# Fitting an antibody to a DUF3127 protein

The starting design is an antibody Fv, a pair of heavy and light variable domains, set against a DUF3127 domain-containing protein from Allomuricauda.

Target sequence: MDIDIIGVVHHKGEIETFGQNGFQKATVTMMTVEQNPQYYPVELWQHNTDLLDDLEEGKNYKIRCGLRGRIGETQNGSRAFLSLVGWKVTPL

Starting design: VH: QVQLVQSGAEVKKPGASVKVSCKASGYTFTKLSIHWVRQAPGQGLEWMGWIKPKSGETNFAQIFQGRVTLTRDTSISTAYMDLNRLKSDDTAVYYCARNRSGIEEDPDENNQVWGAGTTVTVSS VL: DIQMTQSPSSLSASVGDRVTITCQASQDVSFFVNWYQQQPGKAPKLLIYDAKRLETGVPSRFSGSGSGTDFTFTISSLQPEDIGTYYCQQSYGTYTFGGGTKLEIK

A model of the two together, with the target as the first chain:
Amino acid sequence: MDIDIIGVVHHKGEIETFGQNGFQKATVTMMTVEQNPQYYPVELWQHNTDLLDDLEEGKNYKIRCGLRGRIGETQNGSRAFLSLVGWKVTPL
Amino acid sequence: QVQLVQSGAEVKKPGASVKVSCKASGYTFTKLSIHWVRQAPGQGLEWMGWIKPKSGETNFAQIFQGRVTLTRDTSISTAYMDLNRLKSDDTAVYYCARNRSGIEEDPDENNQVWGAGTTVTVSS
Amino acid sequence: DIQMTQSPSSLSASVGDRVTITCQASQDVSFFVNWYQQQPGKAPKLLIYDAKRLETGVPSRFSGSGSGTDFTFTISSLQPEDIGTYYCQQSYGTYTFGGGTKLEIK
């Protein structure tokens, strides 16, 4: 299931590397352009971390994201977690 | 348009090292990662590693750790693969490949781009 | 490194047939699987990335599916130009290839 996040790059996070396989992730915080802005963490995984060089803070983009849901264990039992995983960028 | 032009064939003896170059043109070299993949005669594809040209950051397949070095020179848009302590089973075609671009309708080619390959022969 | 077990190693099929190739990863790789075609004497060509997404210009008869450890590549109606060797590749941190499937037209 894909959705589009449209807005301004509020913050570009650093590339982080996880595990022995070298899995890479970076988070780009997208801010919607509306009266009460919303802030969405868009994750770029693996080869999509290359997109960071095309994303400029303060500029407008549409980022197409896959919805990635999982069950995680917490101290209060199982909970659902959602990630917005960006894979295509359209400059606006 | 977008091209990856690789250096010519190499013949090496066991124990030597080889440096294969991959010159990129037609796009901004620092924007997209470069992978190195080899293929021994009659065999399948073997991923060696990638380099991010902007930062110089690399990752390698475990079997190449300590033998392969990936570098680049951003001033001439060129990536390099060095393989040392060559053995006869390192005889292969060595490819470089650029990641696909996730920018919609990228004028610098969206699709993954491959070099034509460099044959390295290791014989005693 | 993550191992990719690809099957079958070779396959013979007729034009118009549905062709299915599978890969199993040695651990959960989420959707990070690519599929390649390599014709004799040529560099590999990416067909499918991120399990199911078509590279630009790839015909719609090619498709991919799967998540986690089990992945499937399908040609819905085999064409003469589809001859070659097909590879899966996990792209979860490292980028190991499967052993390949040599596809022949009978």

All structures and shifts in binding described here come from computation, not experiment. Numbering runs sequentially along each chain. Antibody residues are marked heavy or light, and unmarked residues belong to the target.

Heavy Lys31, Lys52 and Lys54 face an acidic target helix, forming salt bridges with Asp54, Asp50 and Asp53, respectively. The CDR-H3 loop pairs its backbone with the target strand at Val89, while the light chain rests against Phe23, Trp45, Arg68 and Trp87. Each variant is built on, and compared with, the best design so far, called the template.

## 1. Heavy Ser33 and light Tyr95

Problem: What do heavy S33V and light Y95F do?

Solution: They bring a large predicted loss. Heavy Ser33 in CDR-H1 hydrogen-bonds to Asp50, which valine only brushes, and heavy Lys52 loses its bonds to Thr49 and Asp50. Light position 95 makes little contact either way, so the branched valine may be crowding a polar cluster.

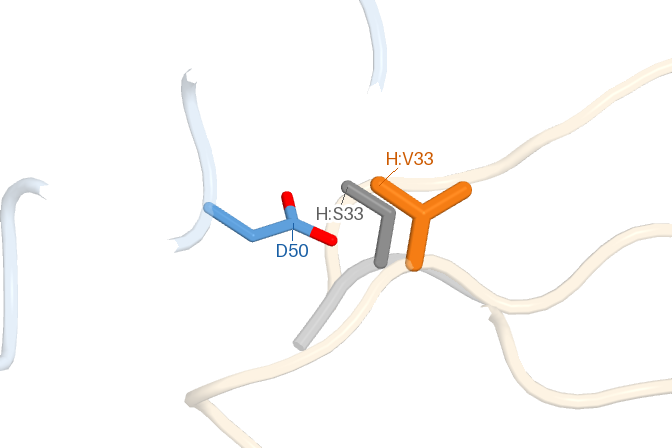
Heavy S33V beside target Asp50, with the old side chain gray, the new one orange and the target blue. The close-ups each come from a single predicted structure, whose polar contacts are dashed; the text follows the consensus of the predictions, so the two can differ.

## 2. Heavy Lys52 and light Gly93

Problem: How does heavy K52L fare with light G93V?

Solution: It is predicted to bind far worse. Heavy Lys52 in CDR-H2 touches Ile15, hydrogen-bonds to Gln24 and Thr49, and pairs with Asp50, whereas light Gly93 only skims the target. Leucine cannot supply those polar bonds, a plausible cause, though the variant has no reliable pose.

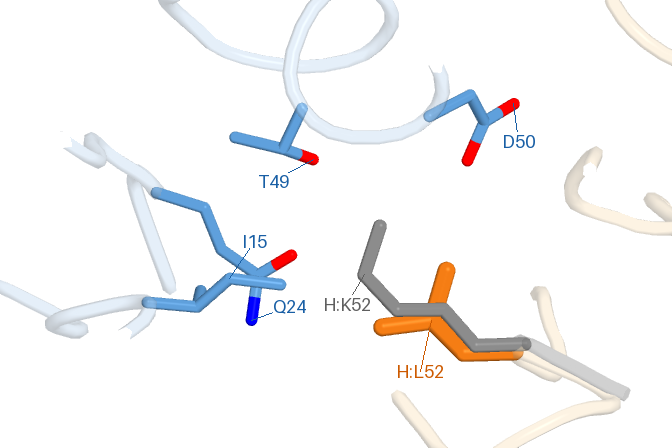
Heavy K52L, laid onto the template's pose, near target Ile15, Gln24, Thr49 and Asp50.

## 3. CDR-H2 and CDR-L1

Problem: What follows from heavy K52F/E57R and light F31Q?

Solution: The modelled interaction gets much weaker, and the antibody cannot be placed with confidence. The changes remove the lysine paired with Asp50, the glutamate bonded to Gln24 and the ring against Arg68. Any of these could contribute.

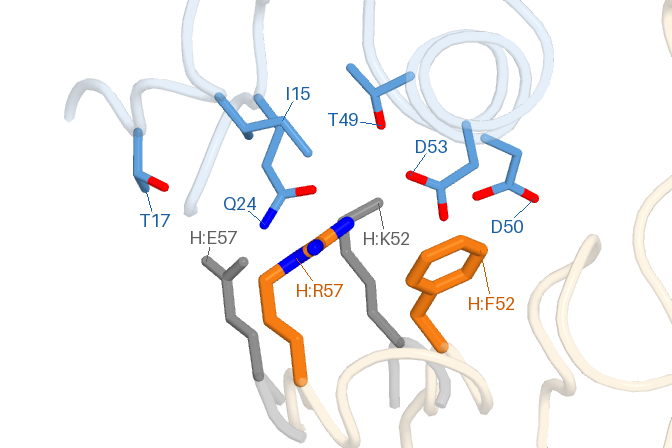
Heavy K52F/E57R among target residues including Thr17, Gln24 and Asp50.

## 4. Similar side chains

Problem: What about heavy I103L with light R53K/T94S?

Solution: The prediction hardly moves. Heavy Leu103 keeps Asp54 and Pro91 but releases Leu51 and Val89. Light Lys53 stays against Trp87 without the salt bridge to Asp2, and light Ser94 only grazes Asn21. The surrendered contacts appear dispensable here.

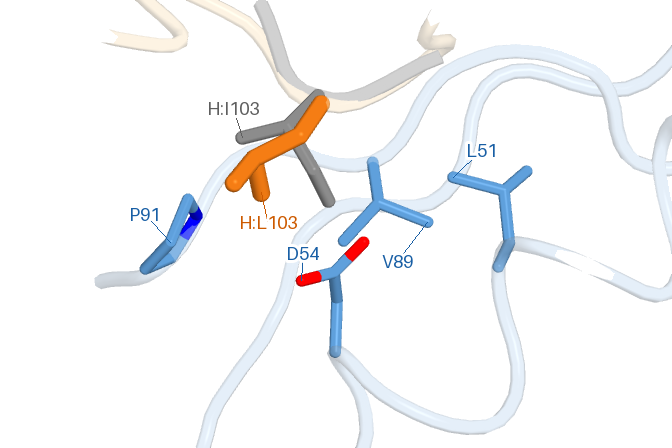
Heavy I103L with target Leu51, Asp54, Val89 and Pro91.

## 5. CDR-H2 and CDR-L2

Problem: Where do heavy E57R/N59L and light R53N lead?

Solution: The variant comes out far behind in the prediction. Heavy Arg57 keeps a bond to Gln24 and adds Thr17, but heavy Leu59 cannot hydrogen-bond to the Asn21 backbone as asparagine does. Light Asn53 loses Asp2 and most contact with Trp87, perhaps because it is too short to lie across the ring.

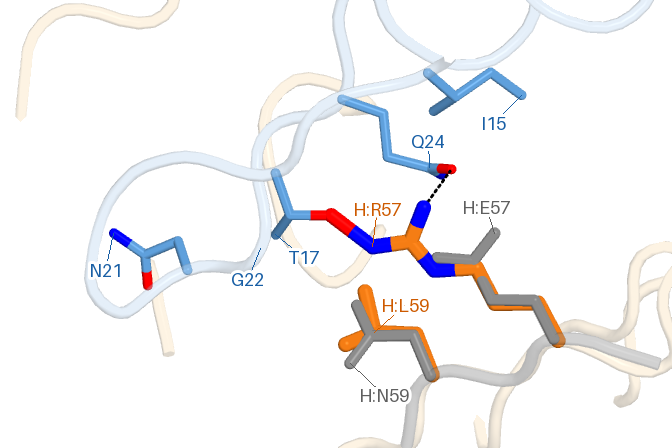
Heavy E57R/N59L near target Thr17, Asn21, Gly22 and Gln24.

## 6. Within CDR-H1

Problem: How does the interface respond to heavy T30V/L32H?

Solution: The pair is expected to reduce affinity sharply. Heavy position 30 remains at the fringe of Asp53, while histidine gives up leucine's packing against Asp50. New light-chain contacts with Arg68 appear too, so the contacts do not readily explain the size of the drop.

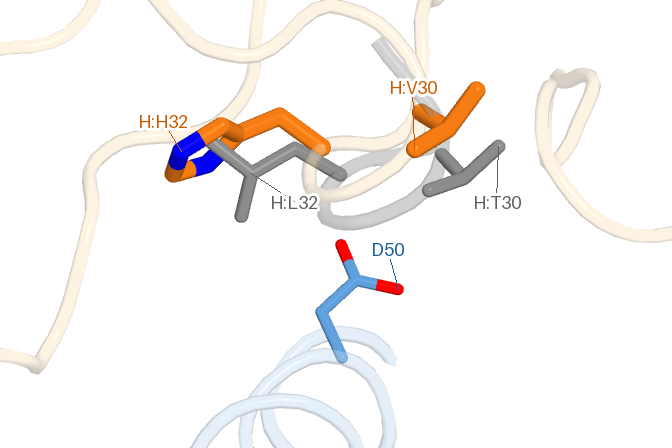
Heavy T30V/L32H beside target Asp50.

## 7. Heavy Gly102 and light Tyr92

Problem: What happens with heavy G102R and light Y92V?

Solution: A large predicted loss follows, with no dependable pose. Heavy Gly102 pairs backbone to backbone with Val89, where an arginine may not fit. On the light chain, valine removes the aromatic ring that meets Phe23.

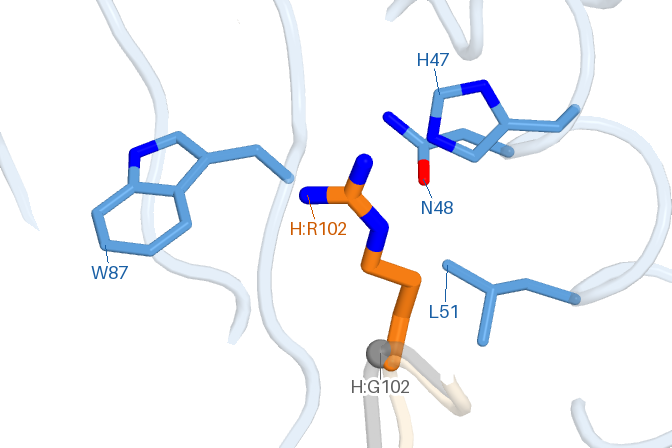
Heavy G102R near target His47, Asn48, Leu51 and Trp87.

## 8. Heavy Glu57 and Asn99

Problem: What is the effect of heavy E57K/N99M?

Solution: The variant is predicted to bind much worse, and its placement is uncertain. The original side chains hydrogen-bond to Gln24 and Asp50, respectively. Another positive charge may be unwelcome in lysine-rich CDR-H2, or methionine may be too bulky beside the helix.

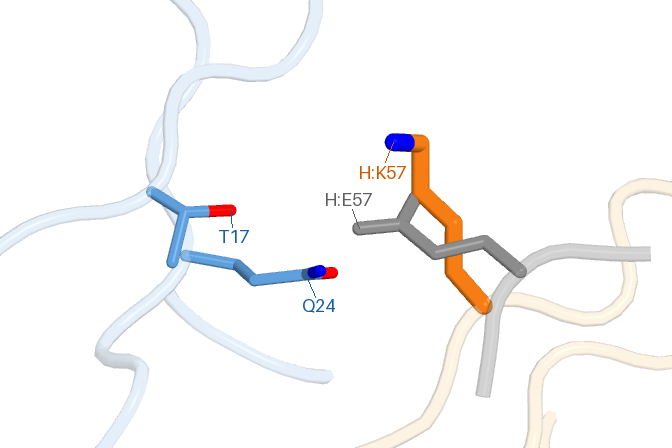
Heavy E57K with target Thr17 and Gln24.

## 9. Smaller heavy-chain residues

Problem: What comes of heavy S33G/W50N/K54N?

Solution: Predicted binding stays about level. Heavy Gly33 retains the backbone bond to Asp50, heavy Asn54 trades the Asp53 salt bridge for a hydrogen bond, and the tryptophan's packing against Gln24 disappears. Since glycine is tolerated, valine's trouble in variant 1 may be bulk more than the missing hydroxyl.

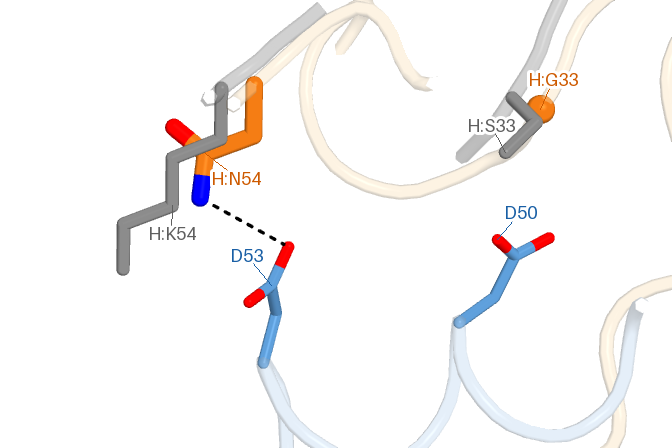
Heavy S33G/K54N beside target Asp50 and Asp53.

## 10. Heavy Lys52 and light Arg53

Problem: How do heavy K52V and light R53F perform?

Solution: They fall far behind in the prediction, without a trustworthy pose. Nonpolar side chains replace the salt-bridge partners of Asp50 and Asp2. Variant 4 manages without the Asp2 bridge, which casts more suspicion on the missing heavy lysine.

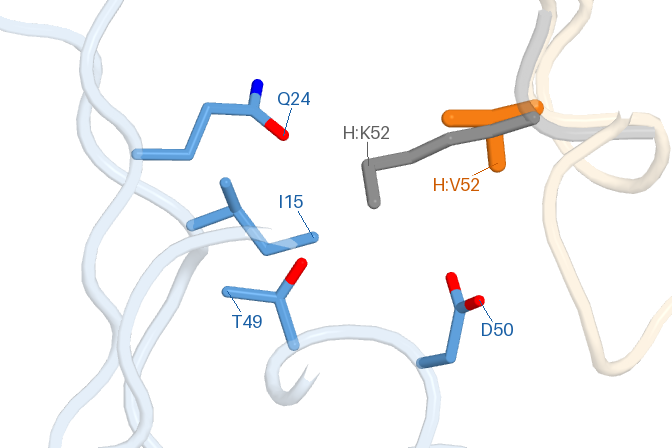
Heavy K52V, overlaid on the template's pose, near target Ile15, Gln24, Thr49 and Asp50.

## 11. CDR-L2 and CDR-L3

Problem: What does light R53W/S91T/G93R do?

Solution: The modelled interaction becomes far weaker, and no convincing arrangement emerges. In the template, light Arg53 meets Asp2 and Trp87, the light Ser91 backbone bonds to Gln46, and light Gly93 lies near that same glutamine. Added bulk may disturb this close approach.

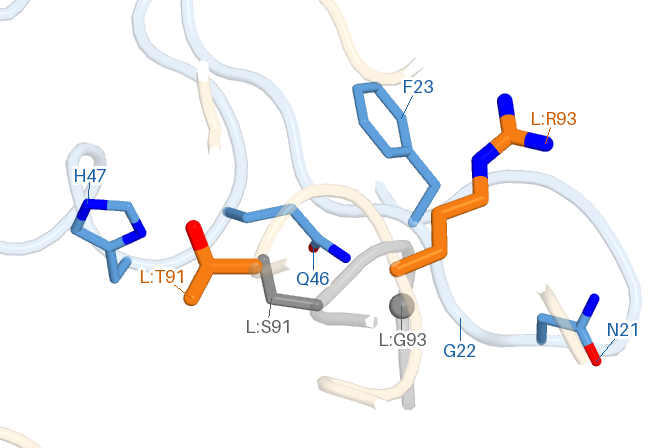
Light S91T/G93R near target Asn21, Phe23, Gln46 and His47.

## 12. Light Phe31 and Asp50

Problem: How does light F31Y/D50E fare?

Solution: It yields a predicted gain and becomes the template. Tyrosine preserves the ring against Arg68. The longer glutamate in CDR-L2 hydrogen-bonds to His47 and Asn48, which aspartate scarcely reaches. That reach may help, although neither change is tested alone.

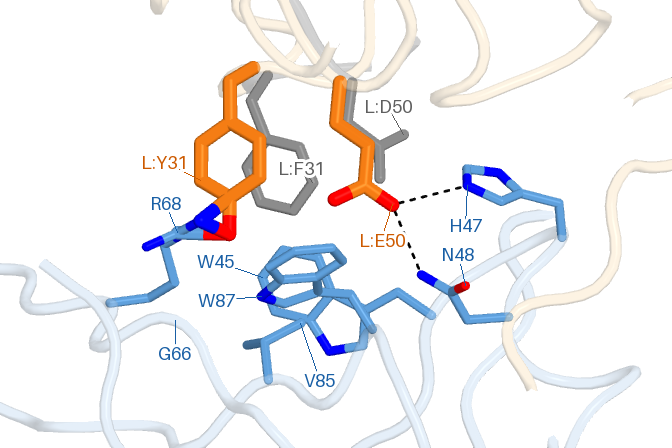
Light F31Y/D50E with target residues including His47, Asn48 and Arg68.

## 13. Shorter side chains on both domains

Problem: What follows from heavy I103V and light F32S/E50D?

Solution: This variant comes out ahead in the prediction and is carried forward. Heavy Val103 keeps only Asp54, light Ser32 gives up packing against Trp45, Gln46 and His47, and the glutamate's new bonds vanish. Meanwhile, heavy Asn99 and light Tyr95 engage His47, and light Ser30 meets Trp45. Smaller side chains may let their neighbors settle closer.

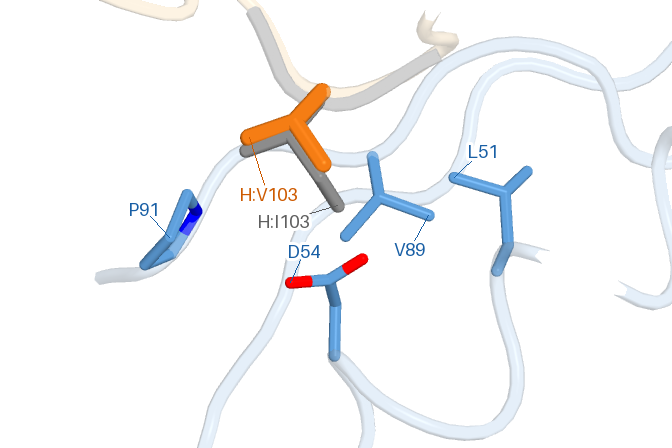
Heavy I103V beside target Leu51, Asp54, Val89 and Pro91.

## 14. Heavy Leu32 and Glu109

Problem: What about heavy L32K/E109Y?

Solution: Expected affinity is essentially unchanged, so the template stays. Heavy Leu32 now only grazes Asp50, and lysine also approaches Asp54 without forming a salt bridge. Heavy position 109 has no lasting target contact with either side chain.

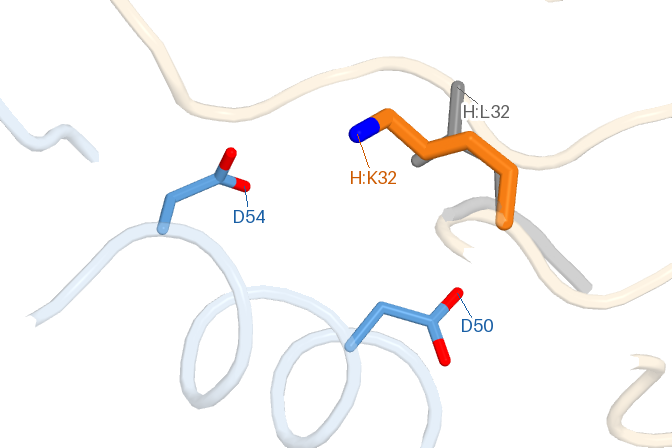
Heavy L32K near target Asp50 and Asp54.

## 15. Within CDR-H3

Problem: Where does heavy V103I/E105S lead?

Solution: It roughly ties in the prediction and is not kept. Isoleucine regains Leu51 and Val89, while heavy position 105 makes no consistent contact before or after. As in variant 4, packing against these hydrophobic residues seems to matter little.

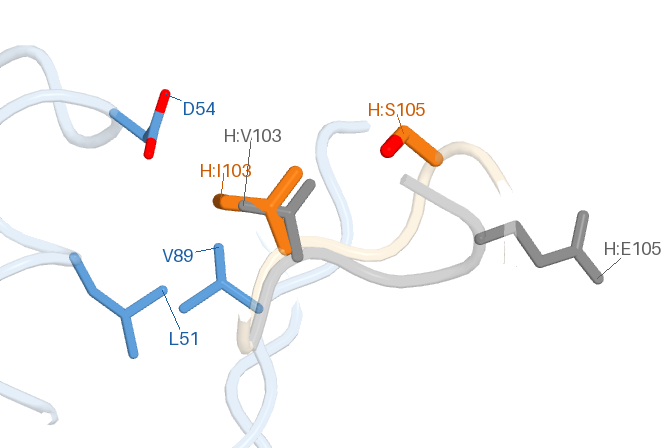
Heavy V103I/E105S with target Leu51, Asp54 and Val89.

## 16. Across the heavy loops

Problem: What happens with heavy L32R/E57Q/N99S?

Solution: The combination is expected to enhance affinity and becomes the template. Heavy Arg32 forms the salt bridge with Asp54 that lysine misses, plausibly through its longer reach. Heavy Gln57 bonds to Thr17 instead of Gln24, and heavy Ser99 stays against His47 while releasing Asp50. The new bridge is an attractive explanation, but the credit belongs to the set.

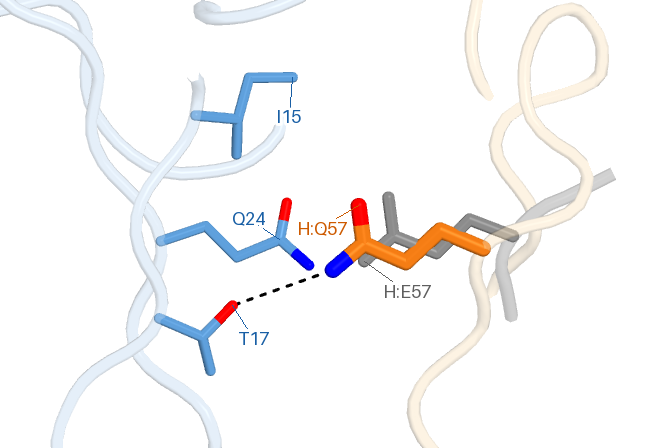
Heavy E57Q near target Ile15, Thr17 and Gln24.

## 17. CDR-H1 and CDR-L1

Problem: How do heavy R32H and light Y31F/S32F perform?

Solution: The result is a large predicted loss. Histidine, shorter and mostly neutral, drops the Asp54 salt bridge. The light-chain phenylalanines find Val85, Trp45 and His47, but Arg68 loses its packing with light Tyr31, its hydrogen bond with light Ser32 and its salt bridge with light Asp50. The new packing apparently cannot compensate.

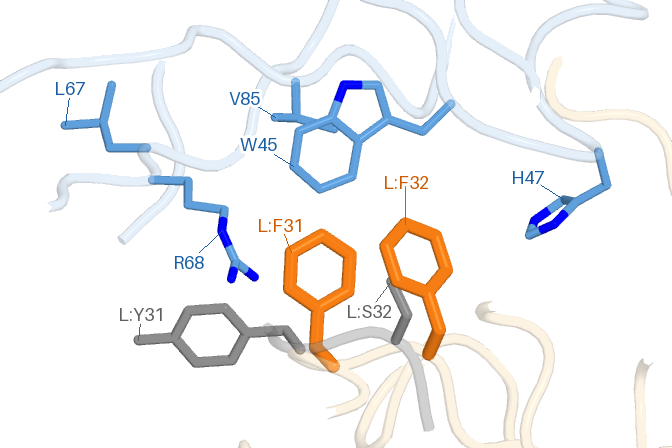
Light Y31F/S32F among target Trp45, His47, Arg68 and Val85.

## 18. Heavy Glu104, light Gln27 and Thr94

Problem: What comes of heavy E104T with light Q27L/T94R?

Solution: Modelled binding is about the same, and the template stands. Heavy Thr104 keeps the backbone bond to Val89 but loses Lys88 and Thr90. Light Arg94 adds bonds to the backbones of Gln20 and Asn21, while light position 27 remains peripheral. Gains and losses may cancel.

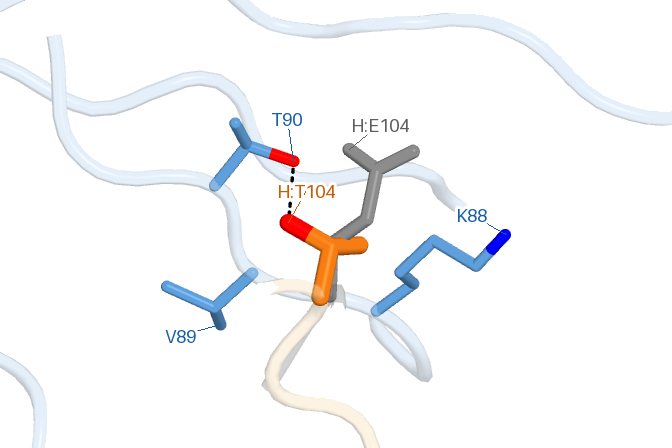
Heavy E104T beside target Lys88, Val89 and Thr90.

## What this target wants

The best design is variant 16, which carries heavy L32R/E57Q/N99S/I103V and light F31Y/F32S. It is predicted to bind far better than the start, with a confidently modelled interface.

Final design: VH: QVQLVQSGAEVKKPGASVKVSCKASGYTFTKRSIHWVRQAPGQGLEWMGWIKPKSGQTNFAQIFQGRVTLTRDTSISTAYMDLNRLKSDDTAVYYCARSRSGVEEDPDENNQVWGAGTTVTVSS VL: DIQMTQSPSSLSASVGDRVTITCQASQDVSYSVNWYQQQPGKAPKLLIYDAKRLETGVPSRFSGSGSGTDFTFTISSLQPEDIGTYYCQQSYGTYTFGGGTKLEIK

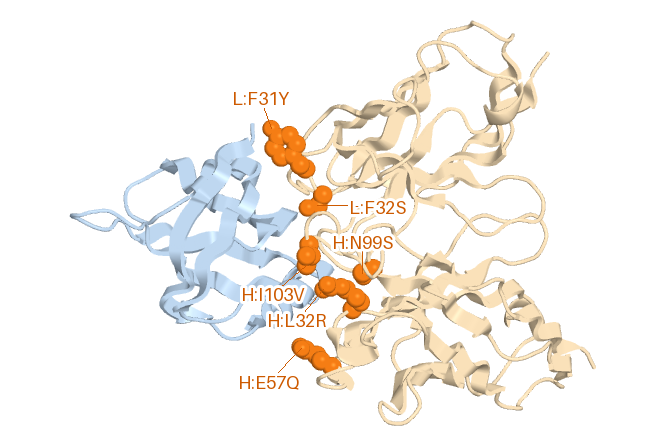
The final complex, with the target pale blue, the antibody pale orange and side chains that differ from the start as orange spheres.

The predictions favor long, positive side chains facing the target's Asp50, Asp53 and Asp54. Heavy Lys52 looks central, since every variant replacing it falls far behind. Heavy Lys31 and Arg32 pair with Asp54, while heavy position 54 also tolerates asparagine. Nearby, the favored residues are serine or glycine at heavy 33, a small polar residue at heavy 99 and glutamine at heavy 57.

Along the target strand, heavy Gly102 and Glu104 hold Val89 through their backbones, and heavy 103 accepts valine, leucine or isoleucine. The favored light chain surrounds target Arg68 with a ring at 31, a serine at 32 and an aspartate at 50. It also keeps a long, basic residue at light 53 against Trp87, light Tyr92 against Phe23 and Trp45, and light Tyr95 bonded to His47.

The predictions argue against nonpolar residues at heavy 52, histidine at heavy 32, positive charge at heavy 57, and added bulk at heavy 33, 99 and 102 or light 93. Every variant combines changes, so each of these preferences remains an inference.